User: The target is a Tox-HNH-HHH domain-containing protein from Bacillaceae.

Target sequence: MRVYRDIDDTVLNKEYEIITRKGTFVTKIVADEKLVVDMPYIGKGKQSTNSEGWLRDNKYYFNELYKLHPEYFSDANIKNLNNGWAIVNDAVFRRHFPQYDIVGLKGKPLVHHHIGGGGQAMAIPQPLHPGSGGIHNIEKQIGIWGKNQENAERLQVFIK

Starting minibinder: SREERIEAARRFARREARENARKARELLRKEGYEDEEYIESMASLVESIMMIRMERIIKKLAAQ

The two are predicted to dock like this:
């Protein structure tokens, strides 16, 4: 069982493959609102924060997710949560999130991803998170990181 | 009407999310990724993340 600190620094997405079976098992990975947890704002430059000042803490995220949706957690994952061990993409979790029922993602640790570097985080299987091909880098490089104010202003033109 | 303006905001959000997905595919190909299933999966994740973010903003603005 991996401890969260051991898994956040070590994985490059180029090291795994997503295996697609011809025919019936091609699955798009779709973000799910049900996984969104509001992370507290702590302050830029503070301990355990992302670069925008939002808390980076897998244990906090999964405790909050458990409070909202205990049904997503197997008995084994409840034990993991209680011991501070990584939550895994096991059969119970995948039953609720079939978009993560993919070879290469099954059984992997789950981590929390700050959507666009902001205050909302959602669980993703760890292989999708770090490295040049991971969601964190993609959001930064395509320019959506830290754009919440700009997005609000653009949408306000339509509504107001 | 206000409902029409909210729906226009949602159409704009969908167009922006699709553009972000296009940029994600372009970035991954530029970075040397060749696995089309991986590229499409990450583009879909980007698109859906953007829709979650934009919809939350729309709902907040609509509730004024």
């Amino acid at each position: 069982m991996r401890v969260y600190r051991d898994i956040d620094d070590t994985v490059l997405n180029k090291e795994y493959e997503i295996i697609t079976r011809k025919g019936t098992f091609v699955t798009k990975i779709v973000a799910d609102e049900k996984l969104v947890v509001d992370m507290p704002y702590i302050g830029k430059g503070k301990q355990s924060t992302n670069s925008e000042g939002w808390l980076r803490d897998n244990k906090y995220y999964f405790n909050e997710l458990y409070k909202l949706h205990p049904e997503y957690f197997s008995d084994a994952n409840i034990k993991n949560l209680n011991n501070g061990w990584a939550i895994v993409n096991d059969a119970v979790f995948r039953r609720h999130f079939p978009q993560y029922d993919i070879v290469g993602l099954k059984g992997k640790p789950l981590v929390h991803h700050h959507i666009g570097g902001g205050g909302q985080a959602m669980a993703i299987p760890q292989p999708l998170h770090p490295g040049s091909g991971g969601i964190h880098n993609i959001e930064k490089q395509i320019g959506i990181w830290g754009k919440n104010q700009e997005n609000a202003e653009r949408l306000q033109v339509f509504i107001k | 009407s206000r409902e029409e303006r909210i729906e226009a905001a949602r159409r704009f959000a969908r167009r922006e999310a699709r553009e972000n997905a296009r940029k994600a595919r372009e970035l991954l190909r530029k970075e040397g990724y060749e696995d089309e299933e991986y590229i499409e999966s990450m583009a879909s994740l980007v698109e859906s993340i953007m829709m979650i973010r934009m919809e939350r903003i729309i709902k907040k603005l609509a509730a004024q």

Advisor: All structures and binding outcomes here come from computed predictions rather than measurements.

User: With the starting binder as the reference, what does E37H/I58V do?

Advisor: It performs about the same in silico, so the reference stays. Position 37 on helix 2 only grazes the target with either side chain. The shorter V58 keeps target L155 but loses I159, at no evident net cost.

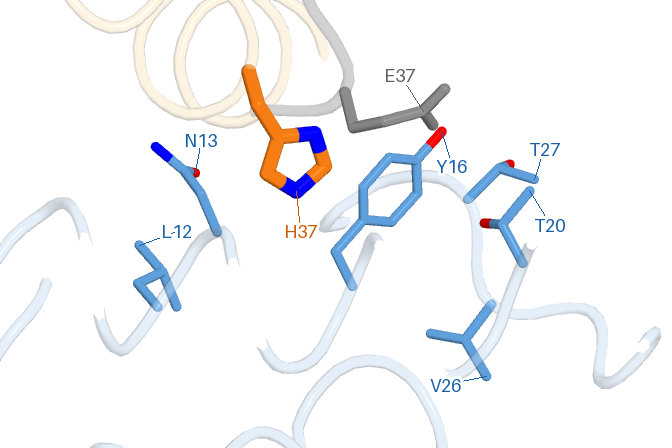
E37H near target V26 and T27, with the old side chain gray, the new one orange and target residues blue. Only one of the repeated predictions is pictured each time, with dashes for its possible hydrogen bonds; the description keeps to bonds found in a majority of the models.

User: How about A24Y/R56H?

Advisor: The modelled interface deteriorates sharply, leaving no reliable binding arrangement. In the reference, R56 on helix 2 forms salt bridges with target E33 and D38, which a shorter, mostly neutral histidine would struggle to replace. On helix 1, tyrosine might crowd target I138 and I142, which A24 just brushes. Either could be responsible.

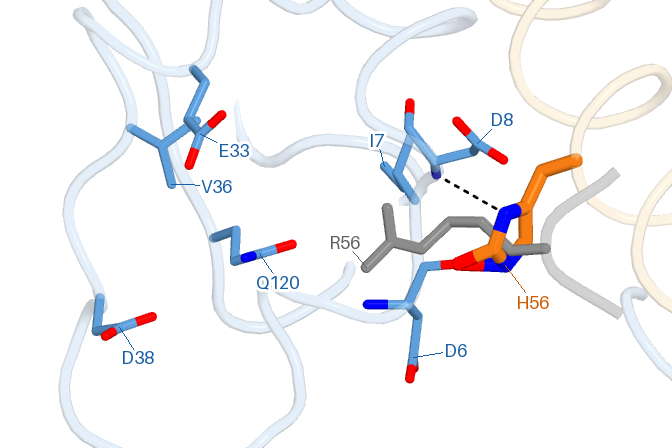
R56H with target E33, V36, D38 and Q120.

User: And A9S/I52M?

Advisor: This design underperforms in silico. S9 on helix 1 still meets target F158 and I159, but offers these nonpolar residues a polar hydroxyl. M52 on helix 2 trades target D32 for V36 and I115. The contacts alone don't explain the decline.

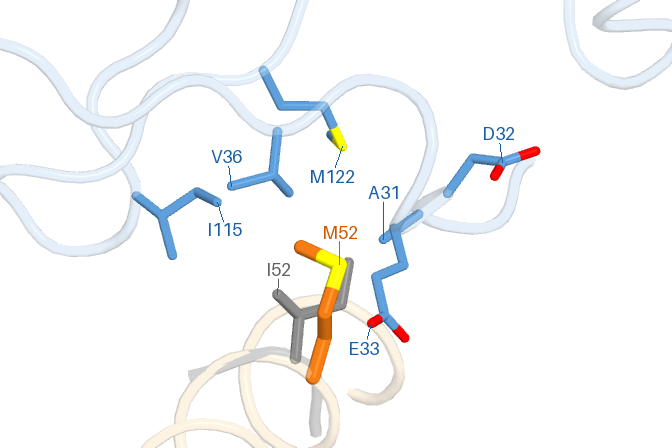
I52M with target A31, D32, E33, V36 and I115.

User: What happens with L27E/E40A?

Advisor: The modelled interaction gets weaker. L27 on helix 1 lies against target I138, Q141 and I142, whereas glutamate keeps only Q141. Losing nonpolar cover for the isoleucines is the likelier cause, since E40 on helix 2 only skims target K28.

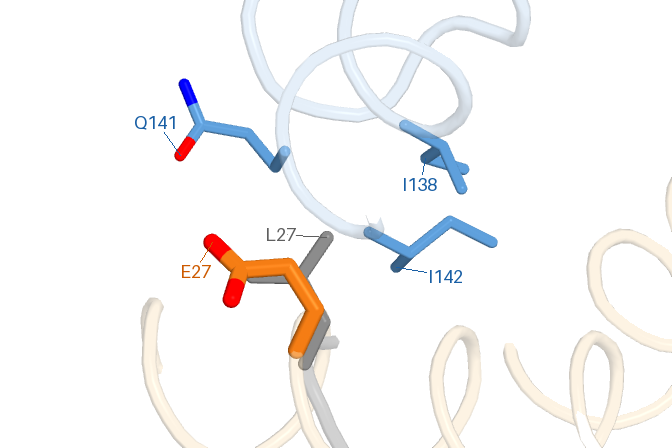
L27E with target I138, Q141 and I142.

User: What about L45V/L61K?

Advisor: The pair is predicted to destabilize the complex severely, and no dependable placement emerges. Both leucines belong to helix 2, with L45 nestled among target I29, A31 and I135, and L61 against L155, Q156 and I159. Valine is shorter and less suited to a helix, while lysine brings charge to a largely nonpolar patch, so both may hurt.

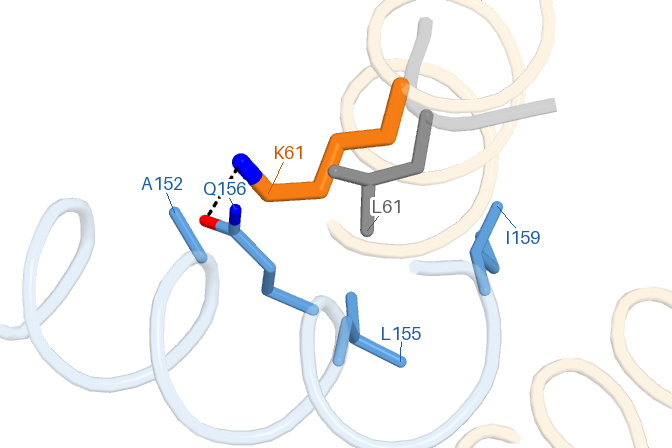
L61K with target L155, Q156 and I159.

User: How does A8Y/L45Y fare?

Advisor: It is computed to be unfavorable. Y8 on helix 1 touches target F158, just as alanine does. Y45 adds target M122 but loses leucine's backbone hydrogen bond with I29, and binder Y33 and S44 also lose hydrogen bonds. Although binder R53 gains some, the ring may be disturbing how helix 2 sits.

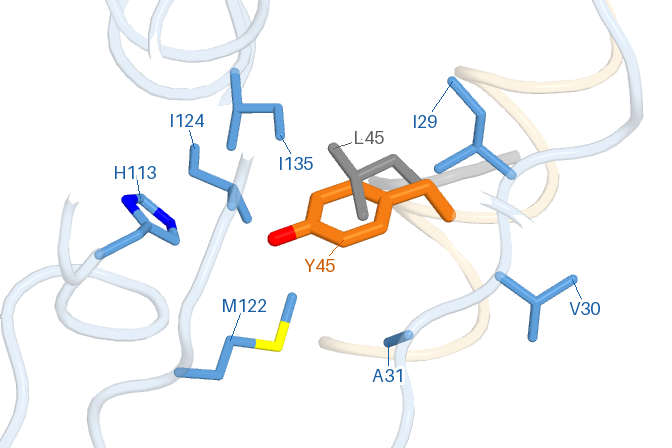
L45Y with target I29, A31, M122 and I135.

User: And A9L/L61N?

Advisor: The modelled interaction gets much weaker. L9 adds target L155, but the polar N61 gives up L155 and Q156, retaining only I159. Nearby, binder A8, I57 and I58 lose contacts too. Crowding at 9 or reduced nonpolar surface at 61 could loosen this end of the interface.

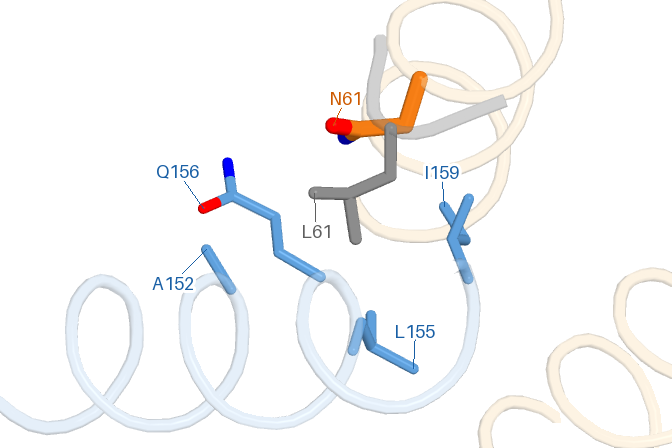
L61N with target L155, Q156 and I159.

User: What does Y38W/E40A do?

Advisor: The modelled interface holds level, and the reference stays. On helix 2, Y38 hydrogen-bonds to the backbone of target G133, while tryptophan leans on L128 instead, perhaps an even exchange. A40 has no lasting target contact, suggesting that the glutamate contributes little.

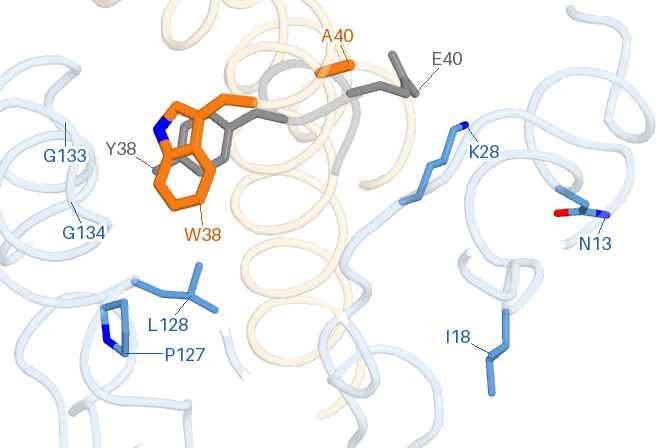
Y38W/E40A with target K28, L128 and G133.

User: How about S41T/R53L?

Advisor: The predicted interaction is essentially unchanged, and neither helix 2 substitution is kept. T41 loses serine's contact with target I29. L53 retains target I115 but drops arginine's hydrogen bonds to N148 and the I144 backbone, so those bonds appear dispensable.

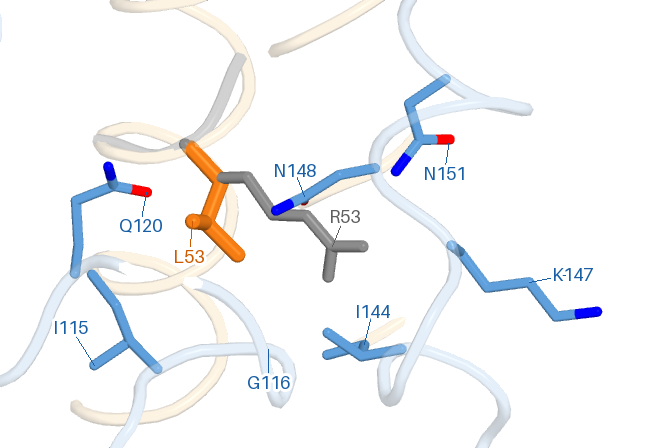
R53L with target I115, I144 and N148.

User: What about I57Y/Q64Y?

Advisor: The modelled interface deteriorates. Y57 on helix 2 keeps target A152 and L155, exchanging contact with N151 for a hydrogen bond to Q156. Elsewhere, binder K23 comes close to the like-charged target K147. Terminal position 64 stays clear of the target either way, so a poorer fit at 57 seems the likelier explanation.

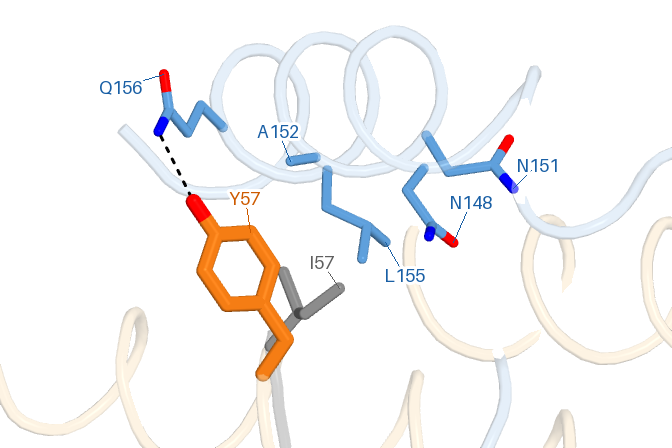
I57Y with target N151, A152, L155 and Q156.

User: And S41V/L45M?

Advisor: This combination underperforms the reference in silico. Both positions leave target I29, breaking the backbone hydrogen bond at 45. M45 keeps target I135 and reaches Y100, I124 and L128, while V41 grazes I18 and I102. Helix 2 seems to shift into a less favorable position.

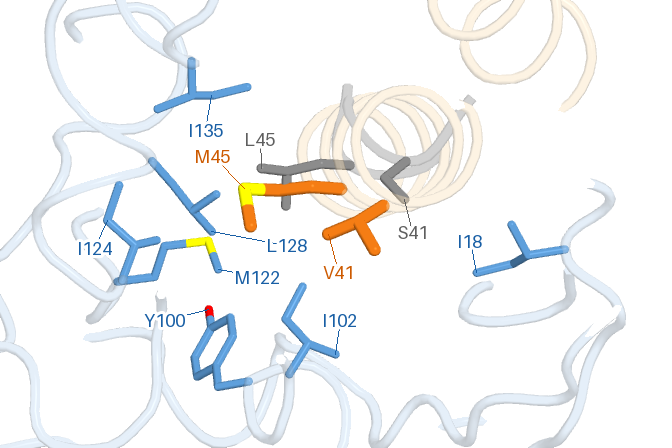
L45M/S41V with target I18, Y100, I102, I124, L128 and I135.

User: What happens with E31N/S48V?

Advisor: The pair is predicted to destabilize the complex. Position 31 on helix 1 remains marginal, near target S132. On helix 2, valine touches target L12 and A31 but lacks the hydroxyl with which S48 can bond to the A31 backbone. Binder S44 also loses its bond to target I29, so poorer anchoring along this loop is a plausible cause.

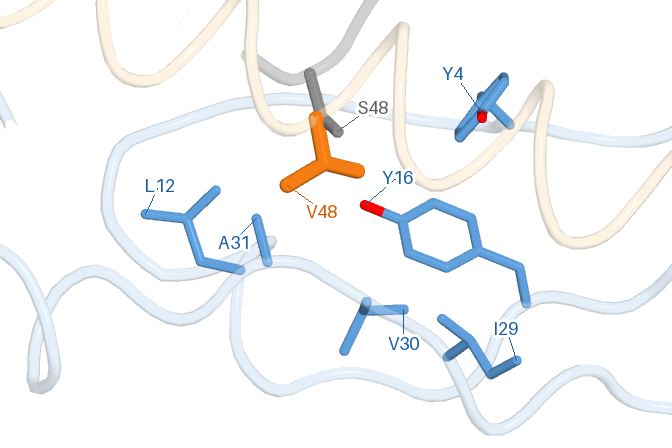
S48V with target L12, I29, V30 and A31.

User: How does L27F/E40F fare?

Advisor: It is computed to be about neutral, so the reference stands. F27 loses target I142 but, unlike glutamate, still covers I138, which may be enough. F40 only brushes target V26 and T27.

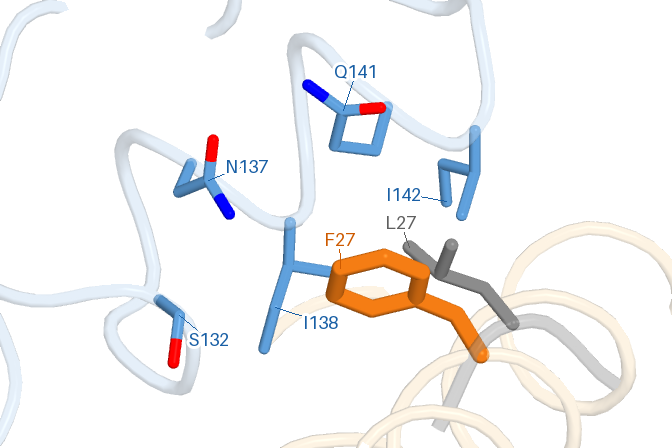
L27F with target I138, Q141 and I142.

User: And L27Y/M50Y?

Advisor: The modelled interface improves, and this design becomes the reference. Y27 covers target I138 and Q141 and adds a hydrogen bond to the S132 backbone, which neither leucine nor phenylalanine side chains can make. Y50 on helix 2 rests against target I144, as methionine does. The new bond may explain the gain, but either tyrosine could contribute.

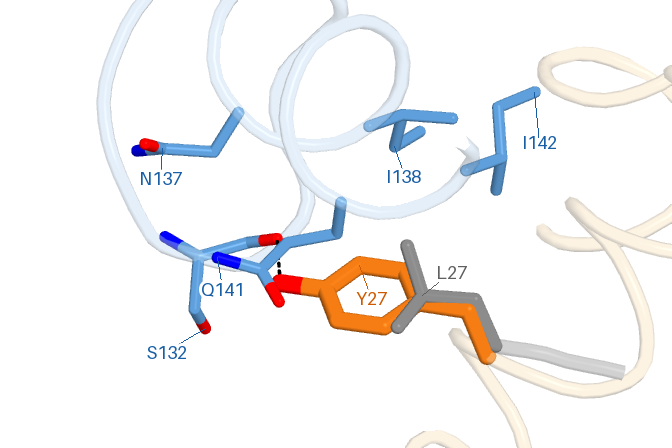
L27Y with target S132, I138 and Q141.

User: What does I49A/R53S do on that background?

Advisor: It outperforms the reference in silico and replaces it, carrying both tyrosines forward. On helix 2, A49 keeps target I115 and M122 but releases A31 and I135. S53 hydrogen-bonds to target Q120 in place of arginine's bonds to the G116 and I144 backbones. Binder L45 now reaches target M122, so the smaller side chains may together let the helix settle more snugly.

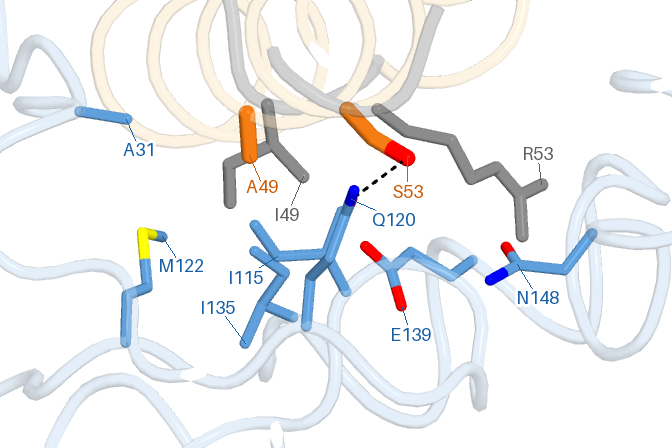
I49A/R53S with target A31, I115, Q120, M122 and I135.

User: How about R5N/L45F?

Advisor: The modelled interaction gets weaker, so the reference stays. On helix 1, N5 bonds to the backbone of target F158, whereas arginine bonds to that of I159. F45 preserves the backbone bond with target I29 and adds V30 and I124, but binder M42 loses target L128 and binder A49 loses M122. The ring may displace its neighbors, though N5 could also matter.

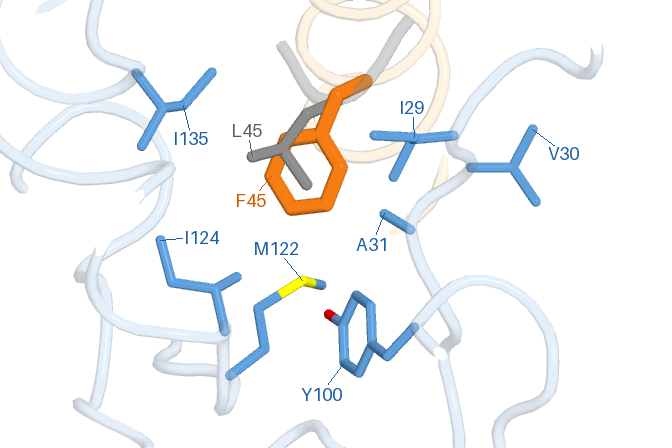
L45F with target I29, V30, A31, M122, I124 and I135.

User: And L28G/Y50D?

Advisor: This is computed to be strongly unfavorable. Glycine at 28 on helix 1 abandons leucine's contacts with target G133 and I138, and tends to loosen helices. D50 leaves target I144 and puts a charge near the nonpolar I115. Each removes hydrophobic contact, so both may contribute.

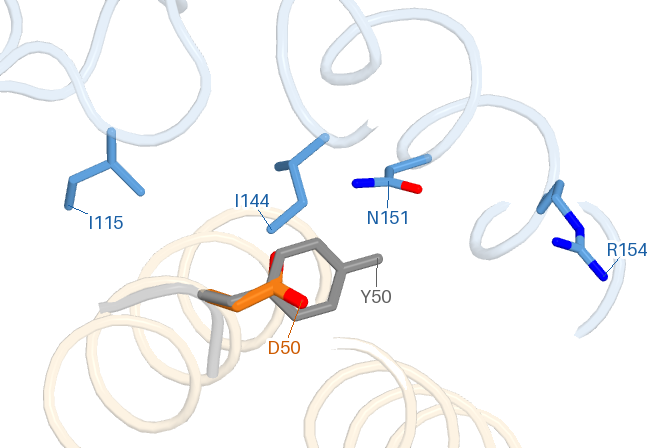
Y50D with target I115 and I144.

User: Which design is best overall?

Advisor: L27Y/I49A/M50Y/R53S, which far outperforms the start in silico and has a confidently modelled interface.

Its sequence: SREERIEAARRFARREARENARKAREYLRKEGYEDEEYIESMASLVESAYMISMERIIKKLAAQ

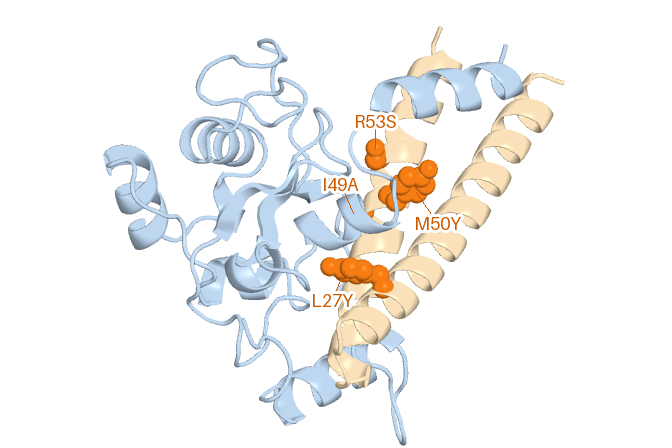
The whole final complex, with the target pale blue, the binder pale orange and side chains that differ from the start as orange spheres.

User: What does this target want from a binder?

Advisor: The predictions favor nonpolar contact bordered by hydrogen bonds to the target backbone, although paired substitutions leave individual effects uncertain.

Binder L45 sits centrally against target A31, M122 and I135, and every design replacing it does worse. Beside it, binder S44 and S48 bond to the backbone of target I29 and A31, while the small A49 and S53 are favored together. Binder R56 supplies a positive charge for target D38.

Around target I138 and I144, the predictions favor hydrophobic side chains such as binder L28, M42 and Y50, with Y27 adding a bond to target S132. The target's L155, F158 and I159 patch suits binder A9, I57 and L61. Positions 37 and 40 appear tolerant.

The changes to avoid, judging by the designs that decline, are acidic residues at 27 or 50, glycine at 28, polar or charged residues at 61, tyrosine at 24 or 57, and loss of the S48 hydroxyl or R56 charge.